# Edits to a minibinder against an Oceanithermus DUF503 protein

The target was a DUF503 domain-containing protein from Oceanithermus.

Target sequence: MKTYVGVFTARLETPWVTSLKEKRAVIRPVMERIKARFPVSAARVAGLDEHGWEQVGFSVVGGDAEWVDGVLDAVERFLYAAGEYRVVVLAREVLVFDGTMTPGAER

Starting minibinder: MLSRSEKVSRVRRRLEAYISRMNDEQRQAANSILRMLRAVARRSSDDADFRERFKNVIRYSLRELRSLLGDEDADFIESILSVADQ

Predicted structure:
């Protein structure tokens, strides 16, 4: 039995936004809809003090690598379709843990 | 002076003329630009606010617009910024 972790990170660019309050009003509803629809943990990870962009991240744990990848693919498609921003994908990966890995050595 | 919807339409029509030549990544970029411009038209508090935000989207997108449209049509869209300053 193997455990898989999927990670997806993206930068959302909002050049038309003129305040942090407005950026949150654009991005927060999308993040909440993703958390409600998909079995992911979600976080805002960088650009929190910038009104023109924000980096977001998503993770999912599962026992089937194809299922994990499919969840992240659906999140990515939703992110592109849902918002009034530019999406720049930074990373999308599926990692395996099978009890033979040394986590500190690979980080 | 051009209305908000007319300024957005000028950008849309130029991008639409190139749609058949775009790959998926390019179409996604074009659609993102248009979504942002439509948001600016809907959400700006007044015409001065709209003009500033419209400029911001176009200037931000200019390098990409040049890759999507070529220099001559991107120059046309950039010229809308001069009209928008009125």

All structures and binding outcomes described here were computed, and none was measured.

## Step 1: Met1→Gly, Arg43→His

Met1→Gly with Arg43→His was predicted to be tolerated, scoring level with the starting design, which remained the parent. Binder position 1, in a loop, made no lasting target contact with either side chain. On helix 2, Arg43 had rested against target Trp16 and formed a salt bridge with target Glu84. Histidine kept only the tryptophan contact, while binder Met36 gained one with Glu84. The salt bridge therefore appeared dispensable.

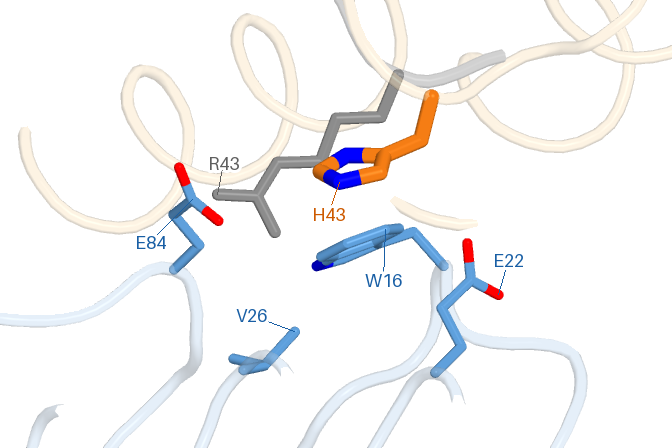
Arg43→His near target Trp16 and Glu84, with the old side chain in gray, the new one in orange and target residues in blue. Each close-up shows one of several predicted models, with close polar atoms joined by dashes; the discussion ignores those that don't recur across predictions.

## Step 2: Arg43→Phe, Glu64→Gly

Predicted affinity was essentially unchanged by Arg43→Phe and Glu64→Gly, and neither was retained. Phe43 stayed against target Trp16 but could not pair with Glu84, and Gly64, on helix 3, lost the salt bridge to target Arg86. Binder Ser32 gained a hydrogen bond to the backbone of target Tyr85, and Met36 again reached Glu84. Either the two ion pairs contributed little or the new contacts compensated.

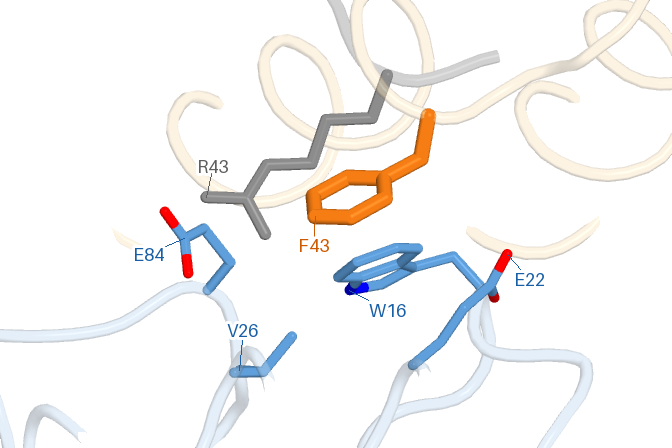
Arg43→Phe, shown with target Trp16 and Glu84.

## Step 3: Gln28→Val, Met36→Trp, Arg53→Leu, Tyr60→Lys

The combination of Gln28→Val, Met36→Trp, Arg53→Leu and Tyr60→Lys scored far below the parent and yielded no reliable model of the complex. In the parent, Gln28 hydrogen-bonded to target Tyr80, and Met36 lay against target Pro15, Trp16 and Tyr85. Arg53 bound the target's Trp16 backbone and Glu22, while Tyr60 contacted its Glu13 and Pro15. Lost polar bonds or a rigid ring replacing flexible methionine could each have been responsible.

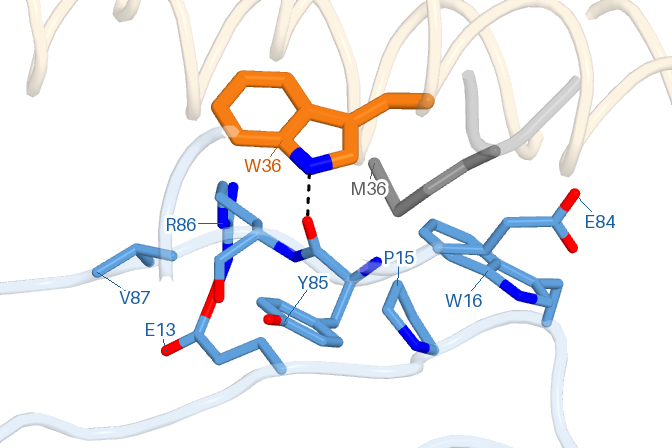
Met36→Trp, shown with target Pro15, Trp16 and Tyr85.

## Step 4: Met36→Arg, Arg43→Tyr, Glu64→Lys

Predicted binding was much weaker with Met36→Arg, Arg43→Tyr and Glu64→Lys, and the binder could not be placed with confidence. Arginine at 36 introduced a charge where methionine had met nonpolar target rings, and Lys64 put a positive charge in place of target Arg86's acidic partner. Since other rings had been tolerated at 43, these two edits were the likelier causes.

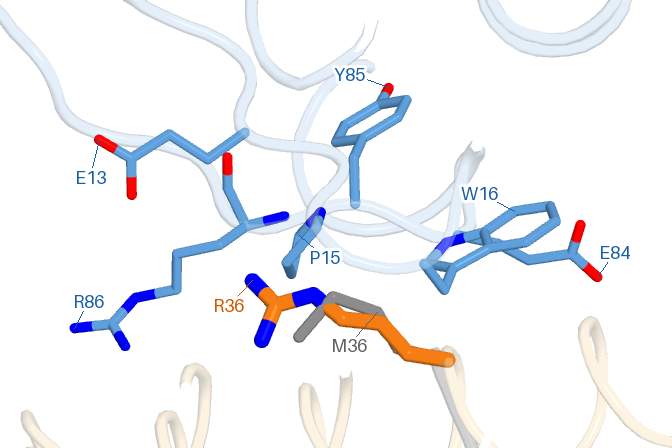
Met36→Arg overlaid on the parent's pose, with target Pro15, Trp16, Tyr85 and Arg86.

## Step 5: Gln28→Trp, Ala39→Tyr

Gln28→Trp and Ala39→Tyr, both on helix 2, were together predicted to be strongly damaging. Trp28 touched target Arg77 and Tyr80 but lacked the glutamine's hydrogen bond to Tyr80. Tyr39 contacted target Trp16 and Glu84, as alanine had, and binder Met36 also reached Glu84. Binder Arg43, however, lost both residues, suggesting that the larger ring one helical turn away had displaced it.

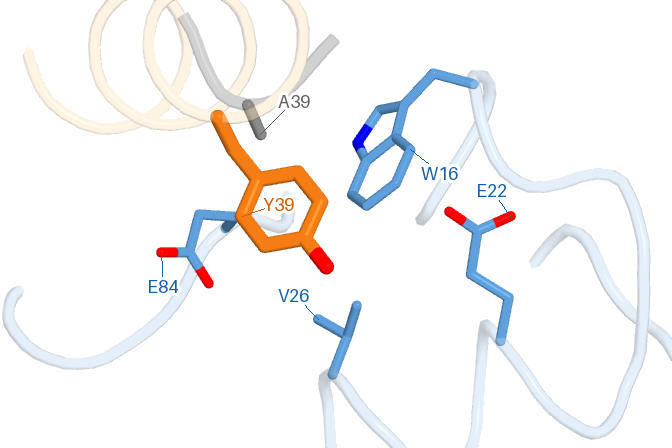
Ala39→Tyr, shown with target Trp16 and Glu84.

## Step 6: Ala29→Lys, Met36→Tyr, Ala39→His

With Ala29→Lys, Met36→Tyr and Ala39→His, predicted affinity fell sharply and no dependable pose emerged. Binder Ala29 had lain outside the interface, whereas Met36 and Ala39 both adjoined target Trp16. Two new rings beside that bulky side chain may have kept helix 2 from approaching closely.

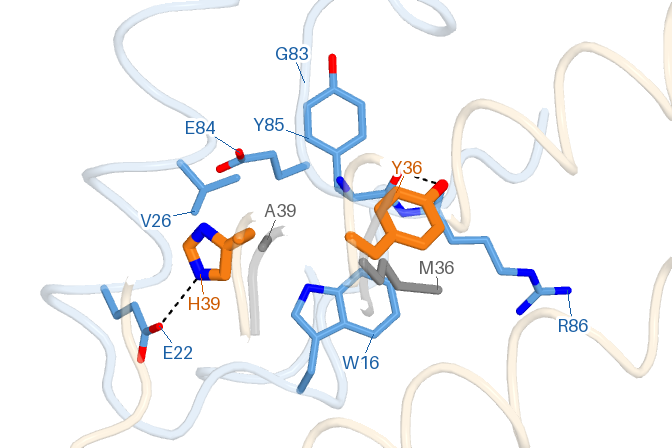
Met36→Tyr and Ala39→His, shown with target Trp16, Glu84 and Tyr85.

## Step 7: Gln26→Phe, Tyr60→Asn, Arg63→Ala, Glu64→His

Gln26→Phe, Tyr60→Asn, Arg63→Ala and Glu64→His were jointly predicted to improve binding, and this variant became the parent. Binder positions 26 and 63 made no persistent target contact before or after. Asn60 preserved the tyrosine's hydrogen bond to target Glu13 and its contact with Pro15, and added a backbone hydrogen bond with target Arg86. His64 lay against Arg86, with a hydrogen bond replacing the former salt bridge.

Elsewhere, binder Met36 gained contacts with target Glu84 and Arg86, and Arg53 settled against target Trp16, while Arg43 lost its salt bridge. The smaller residue at 60 may have allowed a closer fit, although no edit was tested alone.

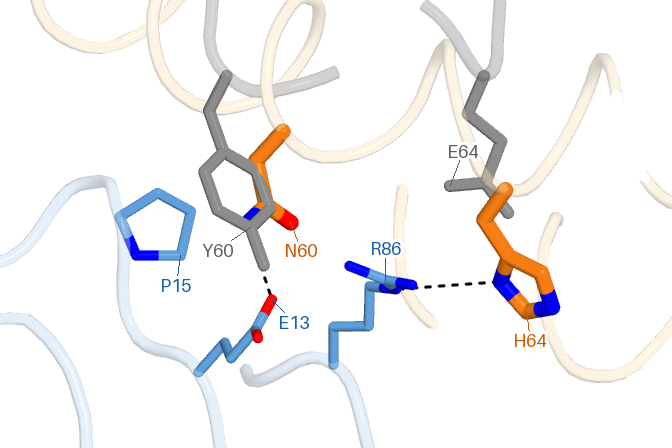
Tyr60→Asn and Glu64→His, shown with target Glu13, Pro15 and Arg86.

## Step 8: Arg53→Asn, Asn56→Val

The helix 3 pair Arg53→Asn and Asn56→Val scored well below the parent, leaving the binding mode uncertain. Arg53 had lain along target Trp16, hydrogen-bonded to its backbone and to Thr18, and formed a salt bridge with Glu22. Short, neutral asparagine was unlikely to reproduce that network. Binder Asn56 had touched target Pro15, so its replacement may also have contributed.

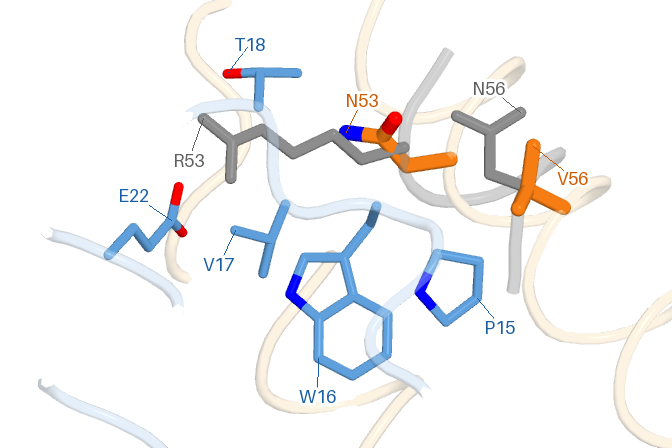
Arg53→Asn and Asn56→Val, shown with target Pro15, Trp16, Thr18 and Glu22.

## Step 9: Arg43→His, Phe76→Ala

Predicted affinity rose with Arg43→His and Phe76→Ala, and both were carried forward. His43 contacted target Trp16 just as arginine had, and in this parent there was no salt bridge left to lose. Binder position 76, on helix 4, stayed clear of the target. The contacts did not explain the gain, and the neutral result with His43 in step 1 suggested a role for Ala76 or the altered background.

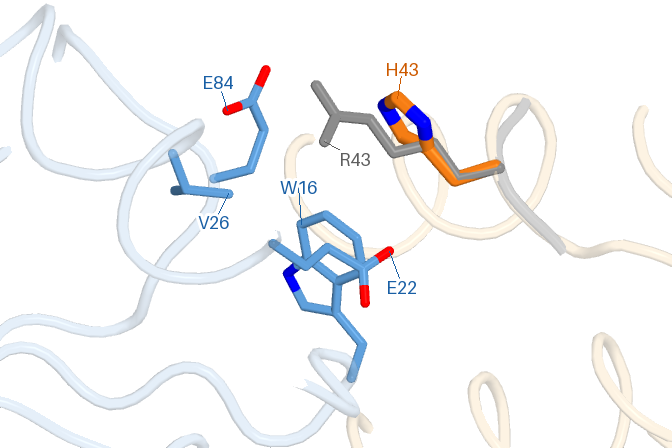
Arg43→His, shown with target Trp16 and Glu84.

## Step 10: Arg35→Gln, Val57→Ile

Arg35→Gln with Val57→Ile was predicted to impair binding severely, and no credible complex was obtained. On helix 2, Arg35 had hydrogen-bonded to the backbone of target Tyr80 and Gly83 and lain against Ala81 and Glu84. Glutamine has less reach and no positive charge to offer backbone carbonyls. The extra carbon of Ile57 might also have crowded target Trp16, which the valine had touched.

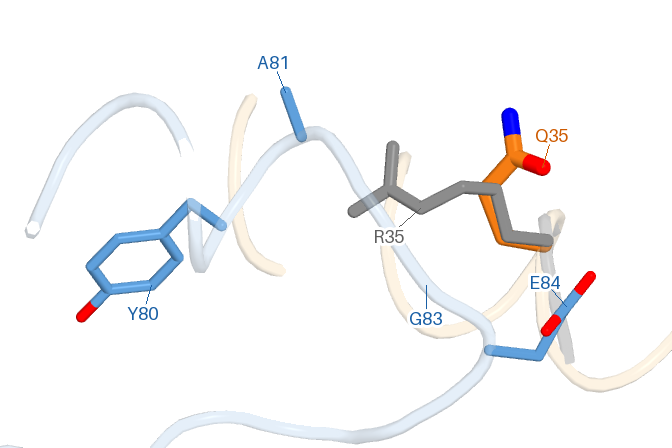
Arg35→Gln overlaid on the parent's pose, with target Tyr80, Ala81, Gly83 and Glu84.

## Step 11: Met36→Ile, Arg42→Glu, Val57→Met, Asn60→Phe

A variant carrying Met36→Ile, Arg42→Glu, Val57→Met and Asn60→Phe had far weaker predicted binding and no well-defined pose. Branched isoleucine probably could not follow methionine's path across target Pro15, Trp16 and Glu84 through Arg86. Glu42 replaced the salt-bridge partner of target Glu84 with a like charge. Met57 enlarged a residue adjoining Trp16, and Phe60 lacked a polar group for target Glu13.

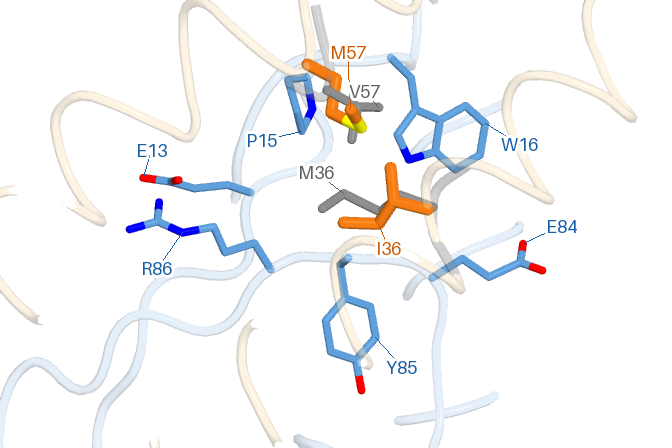
Met36→Ile and Val57→Met, shown with target Pro15, Trp16 and Tyr85.

## Step 12: Arg35→Met, Ala39→Tyr, Arg42→Gln, His43→Trp

Predicted affinity dropped steeply after Arg35→Met, Ala39→Tyr, Arg42→Gln and His43→Trp, with the binder's placement unresolved. The methionine side chain could not donate Arg35's hydrogen bonds to the target backbone, and Gln42 had no charge to pair with target Glu84. Tyr39 and Trp43 both added bulk at positions that had faced target Trp16.

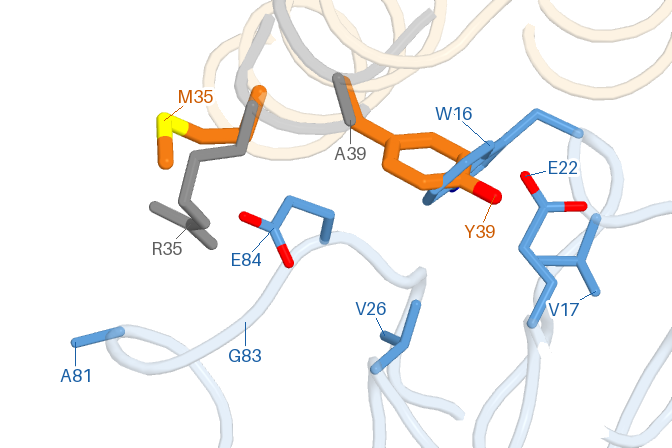
Arg35→Met and Ala39→Tyr overlaid on the parent's pose, with target Trp16, Gly83 and Glu84.

## Step 13: Gln28→Glu, Met36→Ala, Arg42→Tyr, Arg53→Leu

Gln28→Glu, Met36→Ala, Arg42→Tyr and Arg53→Leu together scored far below the parent and gave no trustworthy pose. Alanine removed most of a side chain that had touched five target residues, so shrinking position 36 may have been no more suitable than enlarging it. The arginine edits removed the partners of target Glu84 and Glu22, and Glu28 added charge where glutamine had rested on target Tyr80.

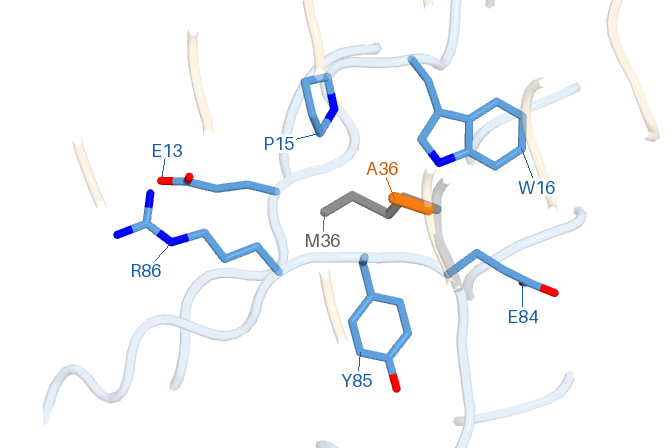
Met36→Ala overlaid on the parent's pose, with target Pro15, Trp16 and Tyr85.

## Step 14: Arg35→Asn, Arg42→His, Arg53→Ile, Asn60→Ser

The set Arg35→Asn, Arg42→His, Arg53→Ile and Asn60→Ser was predicted to be highly damaging, and the complex could not be modelled reliably. Three long, positive side chains were lost from a binder surface facing the target's Glu22, Glu84 and backbone oxygens. Ser60 remained polar but may have been too short to reach target Glu13.

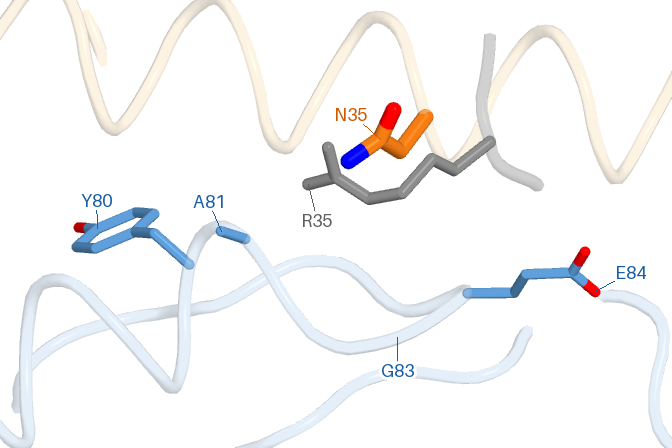
Arg35→Asn, shown with target Tyr80, Ala81, Gly83 and Glu84.

## Step 15: Ser32→Lys, Arg35→Glu, Ala39→Ile, Arg53→Glu

Ser32→Lys, Arg35→Glu, Ala39→Ile and Arg53→Glu caused a large fall in predicted affinity, with no convincing bound arrangement. The new glutamates would be expected to repel the arginines' former partners, namely target backbone carbonyls at binder position 35 and target Glu22 at 53. Ile39 added bulk near target Trp16, and Lys32 replaced a serine that had only grazed target Tyr80 and Tyr85.

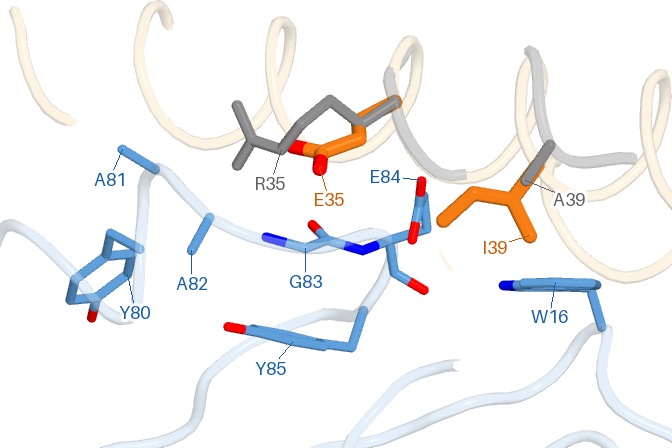
Arg35→Glu and Ala39→Ile overlaid on the parent's pose, with target Trp16, Tyr80, Gly83 and Glu84.

## Step 16: Ile33→Met, His43→Arg, Ile58→Leu, Asn60→Tyr

Predicted binding was weaker with Ile33→Met, His43→Arg, Ile58→Leu and Asn60→Tyr, so the parent was kept. Binder positions 33 and 58 had no stable target contact in either design, and Arg43 still touched target Trp16. Tyr60 hydrogen-bonded to target Glu13 and lay against Glu13, Pro15 and Arg86, but the backbone hydrogen bond with Arg86 disappeared.

Binder Met36 also lost Arg86 and Asn56 lost Pro15, although Ser32 gained a hydrogen bond to the target Tyr85 backbone. This partly reversed step 7, consistent with tyrosine holding the surfaces apart, though the other edits could have contributed.

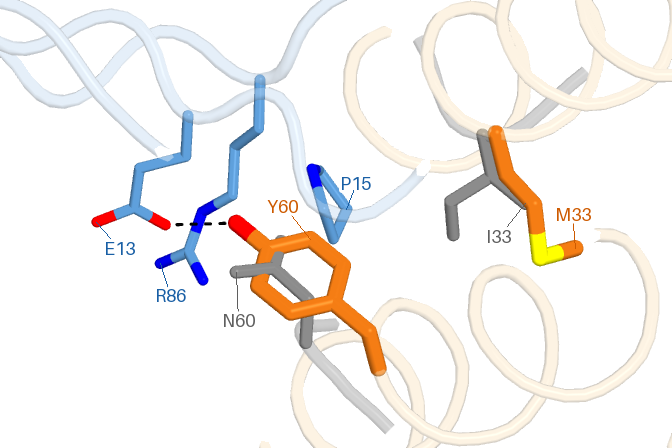
Asn60→Tyr and Ile33→Met, shown with target Glu13, Pro15 and Arg86.

## Step 17: Gln28→Arg, Arg53→Asn, Asn60→Leu

Gln28→Arg, Arg53→Asn and Asn60→Leu were predicted to impair binding greatly, and the pose became indeterminate. Leucine resembles asparagine in size, but its side chain could not hydrogen-bond to target Glu13. Asn53 again removed the charge that had paired with target Glu22, obscuring any separate effect of Leu60 or of placing Arg28 near target Tyr80.

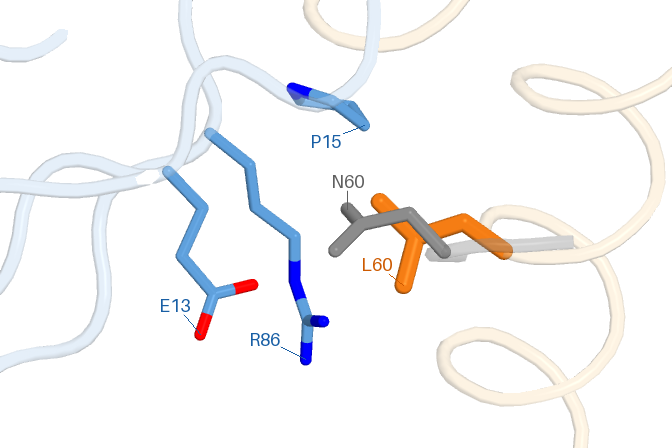
Asn60→Leu overlaid on the parent's pose, with target Glu13, Pro15 and Arg86.

## Step 18: Arg53→Ile, Asn60→Arg

With Arg53→Ile and Asn60→Arg, the design scored much lower than the parent and lacked a reliable pose. Isoleucine offered nonpolar surface for target Trp16 but no polar group for Thr18 or Glu22. Arg60 could in principle have paired with target Glu13, but it also brought length and positive charge close to target Arg86.

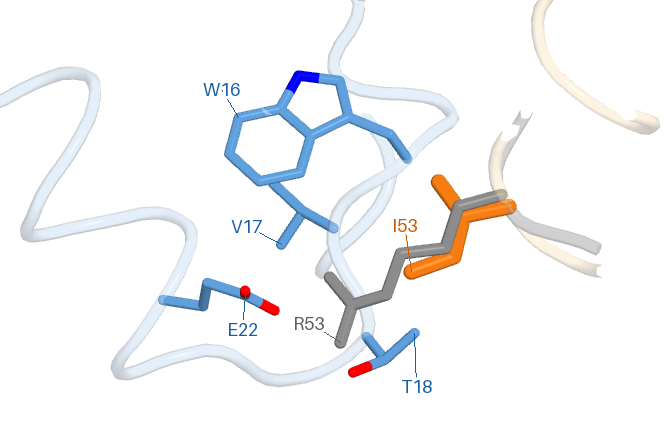
Arg53→Ile overlaid on the parent's pose, with target Trp16, Thr18 and Glu22.

## Step 19: Arg14→Leu, Ile19→Ala, Leu62→Gly

Arg14→Leu, Ile19→Ala and Leu62→Gly were predicted to be advantageous as a group and were adopted. Binder positions 14 and 19 lay on helix 1 and position 62 on helix 3, and none contacted the target consistently before or after. An effect on the binder's own helix packing was possible, but the contacts offered no explanation.

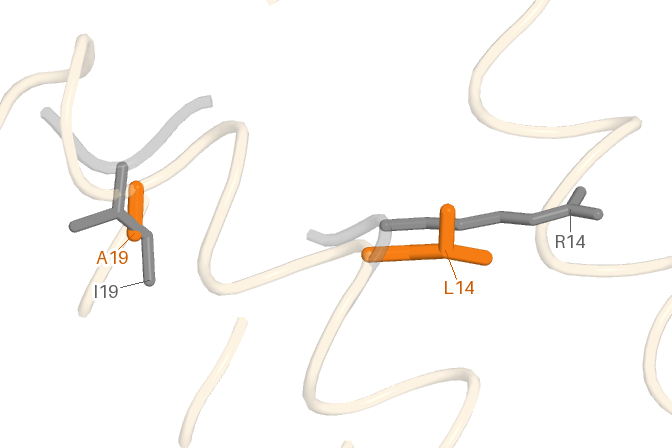
Arg14→Leu and Ile19→Ala, with no target residue near enough to be drawn.

## The resulting design

The step 19 variant was the best overall. It combined the edits of steps 7, 9 and 19, had a confidently modelled interface and scored far above the starting design.

Final sequence: MLSRSEKVSRVRRLLEAYASRMNDEFRQAANSILRMLRAVARHSSDDADFRERFKNVIRNSGAHLRSLLGDEDADAIESILSVADQ

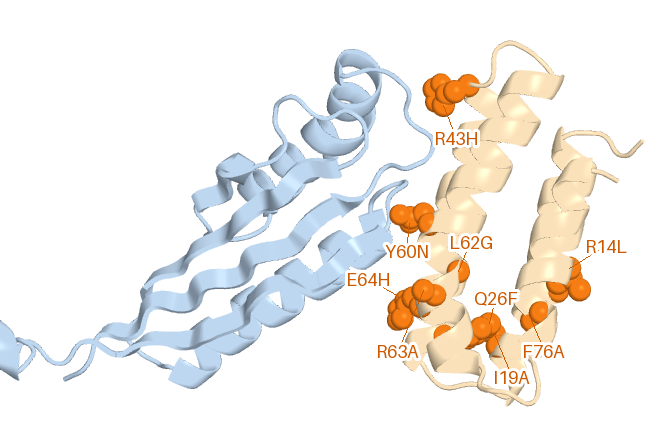
The final complex, with the target in pale blue, the binder in pale orange and side chains that differ from the start as orange spheres.

## What the predictions favored

The modelled interface centered on target Trp16, which was surrounded by binder helices 2 and 3. The predictions favored flexible, nonpolar methionine at binder position 36 and small alanine at 39, with valines at 40 and 57 completing the packing, although Val40 was never varied. Position 43 accepted arginine, histidine or phenylalanine against the tryptophan, and histidine was retained.

Three binder arginines supplied long, positive side chains. Arg35 bound the backbone of target Tyr80 and Gly83, Arg42 paired with Glu84, and Arg53 linked Trp16, Thr18 and Glu22. At binder position 60, the predictions favored compact, polar asparagine beside target Glu13, Pro15 and Arg86. Binder Gln28 and Asn56 added contacts with target Tyr80 and Pro15, respectively. The starting salt bridges from positions 43 and 64 appeared unnecessary, and His64's contact with Arg86 did not persist in the final model.

The predictions argued against replacing Met36, enlarging Ala39 or Val57, and removing or reversing the charge at 35, 42 or 53. Because every step combined edits, these preferences were inferences from recurring patterns. Each improving step also included edits away from the interface, so the predictions favored preserving the central contacts while varying the rest of the binder.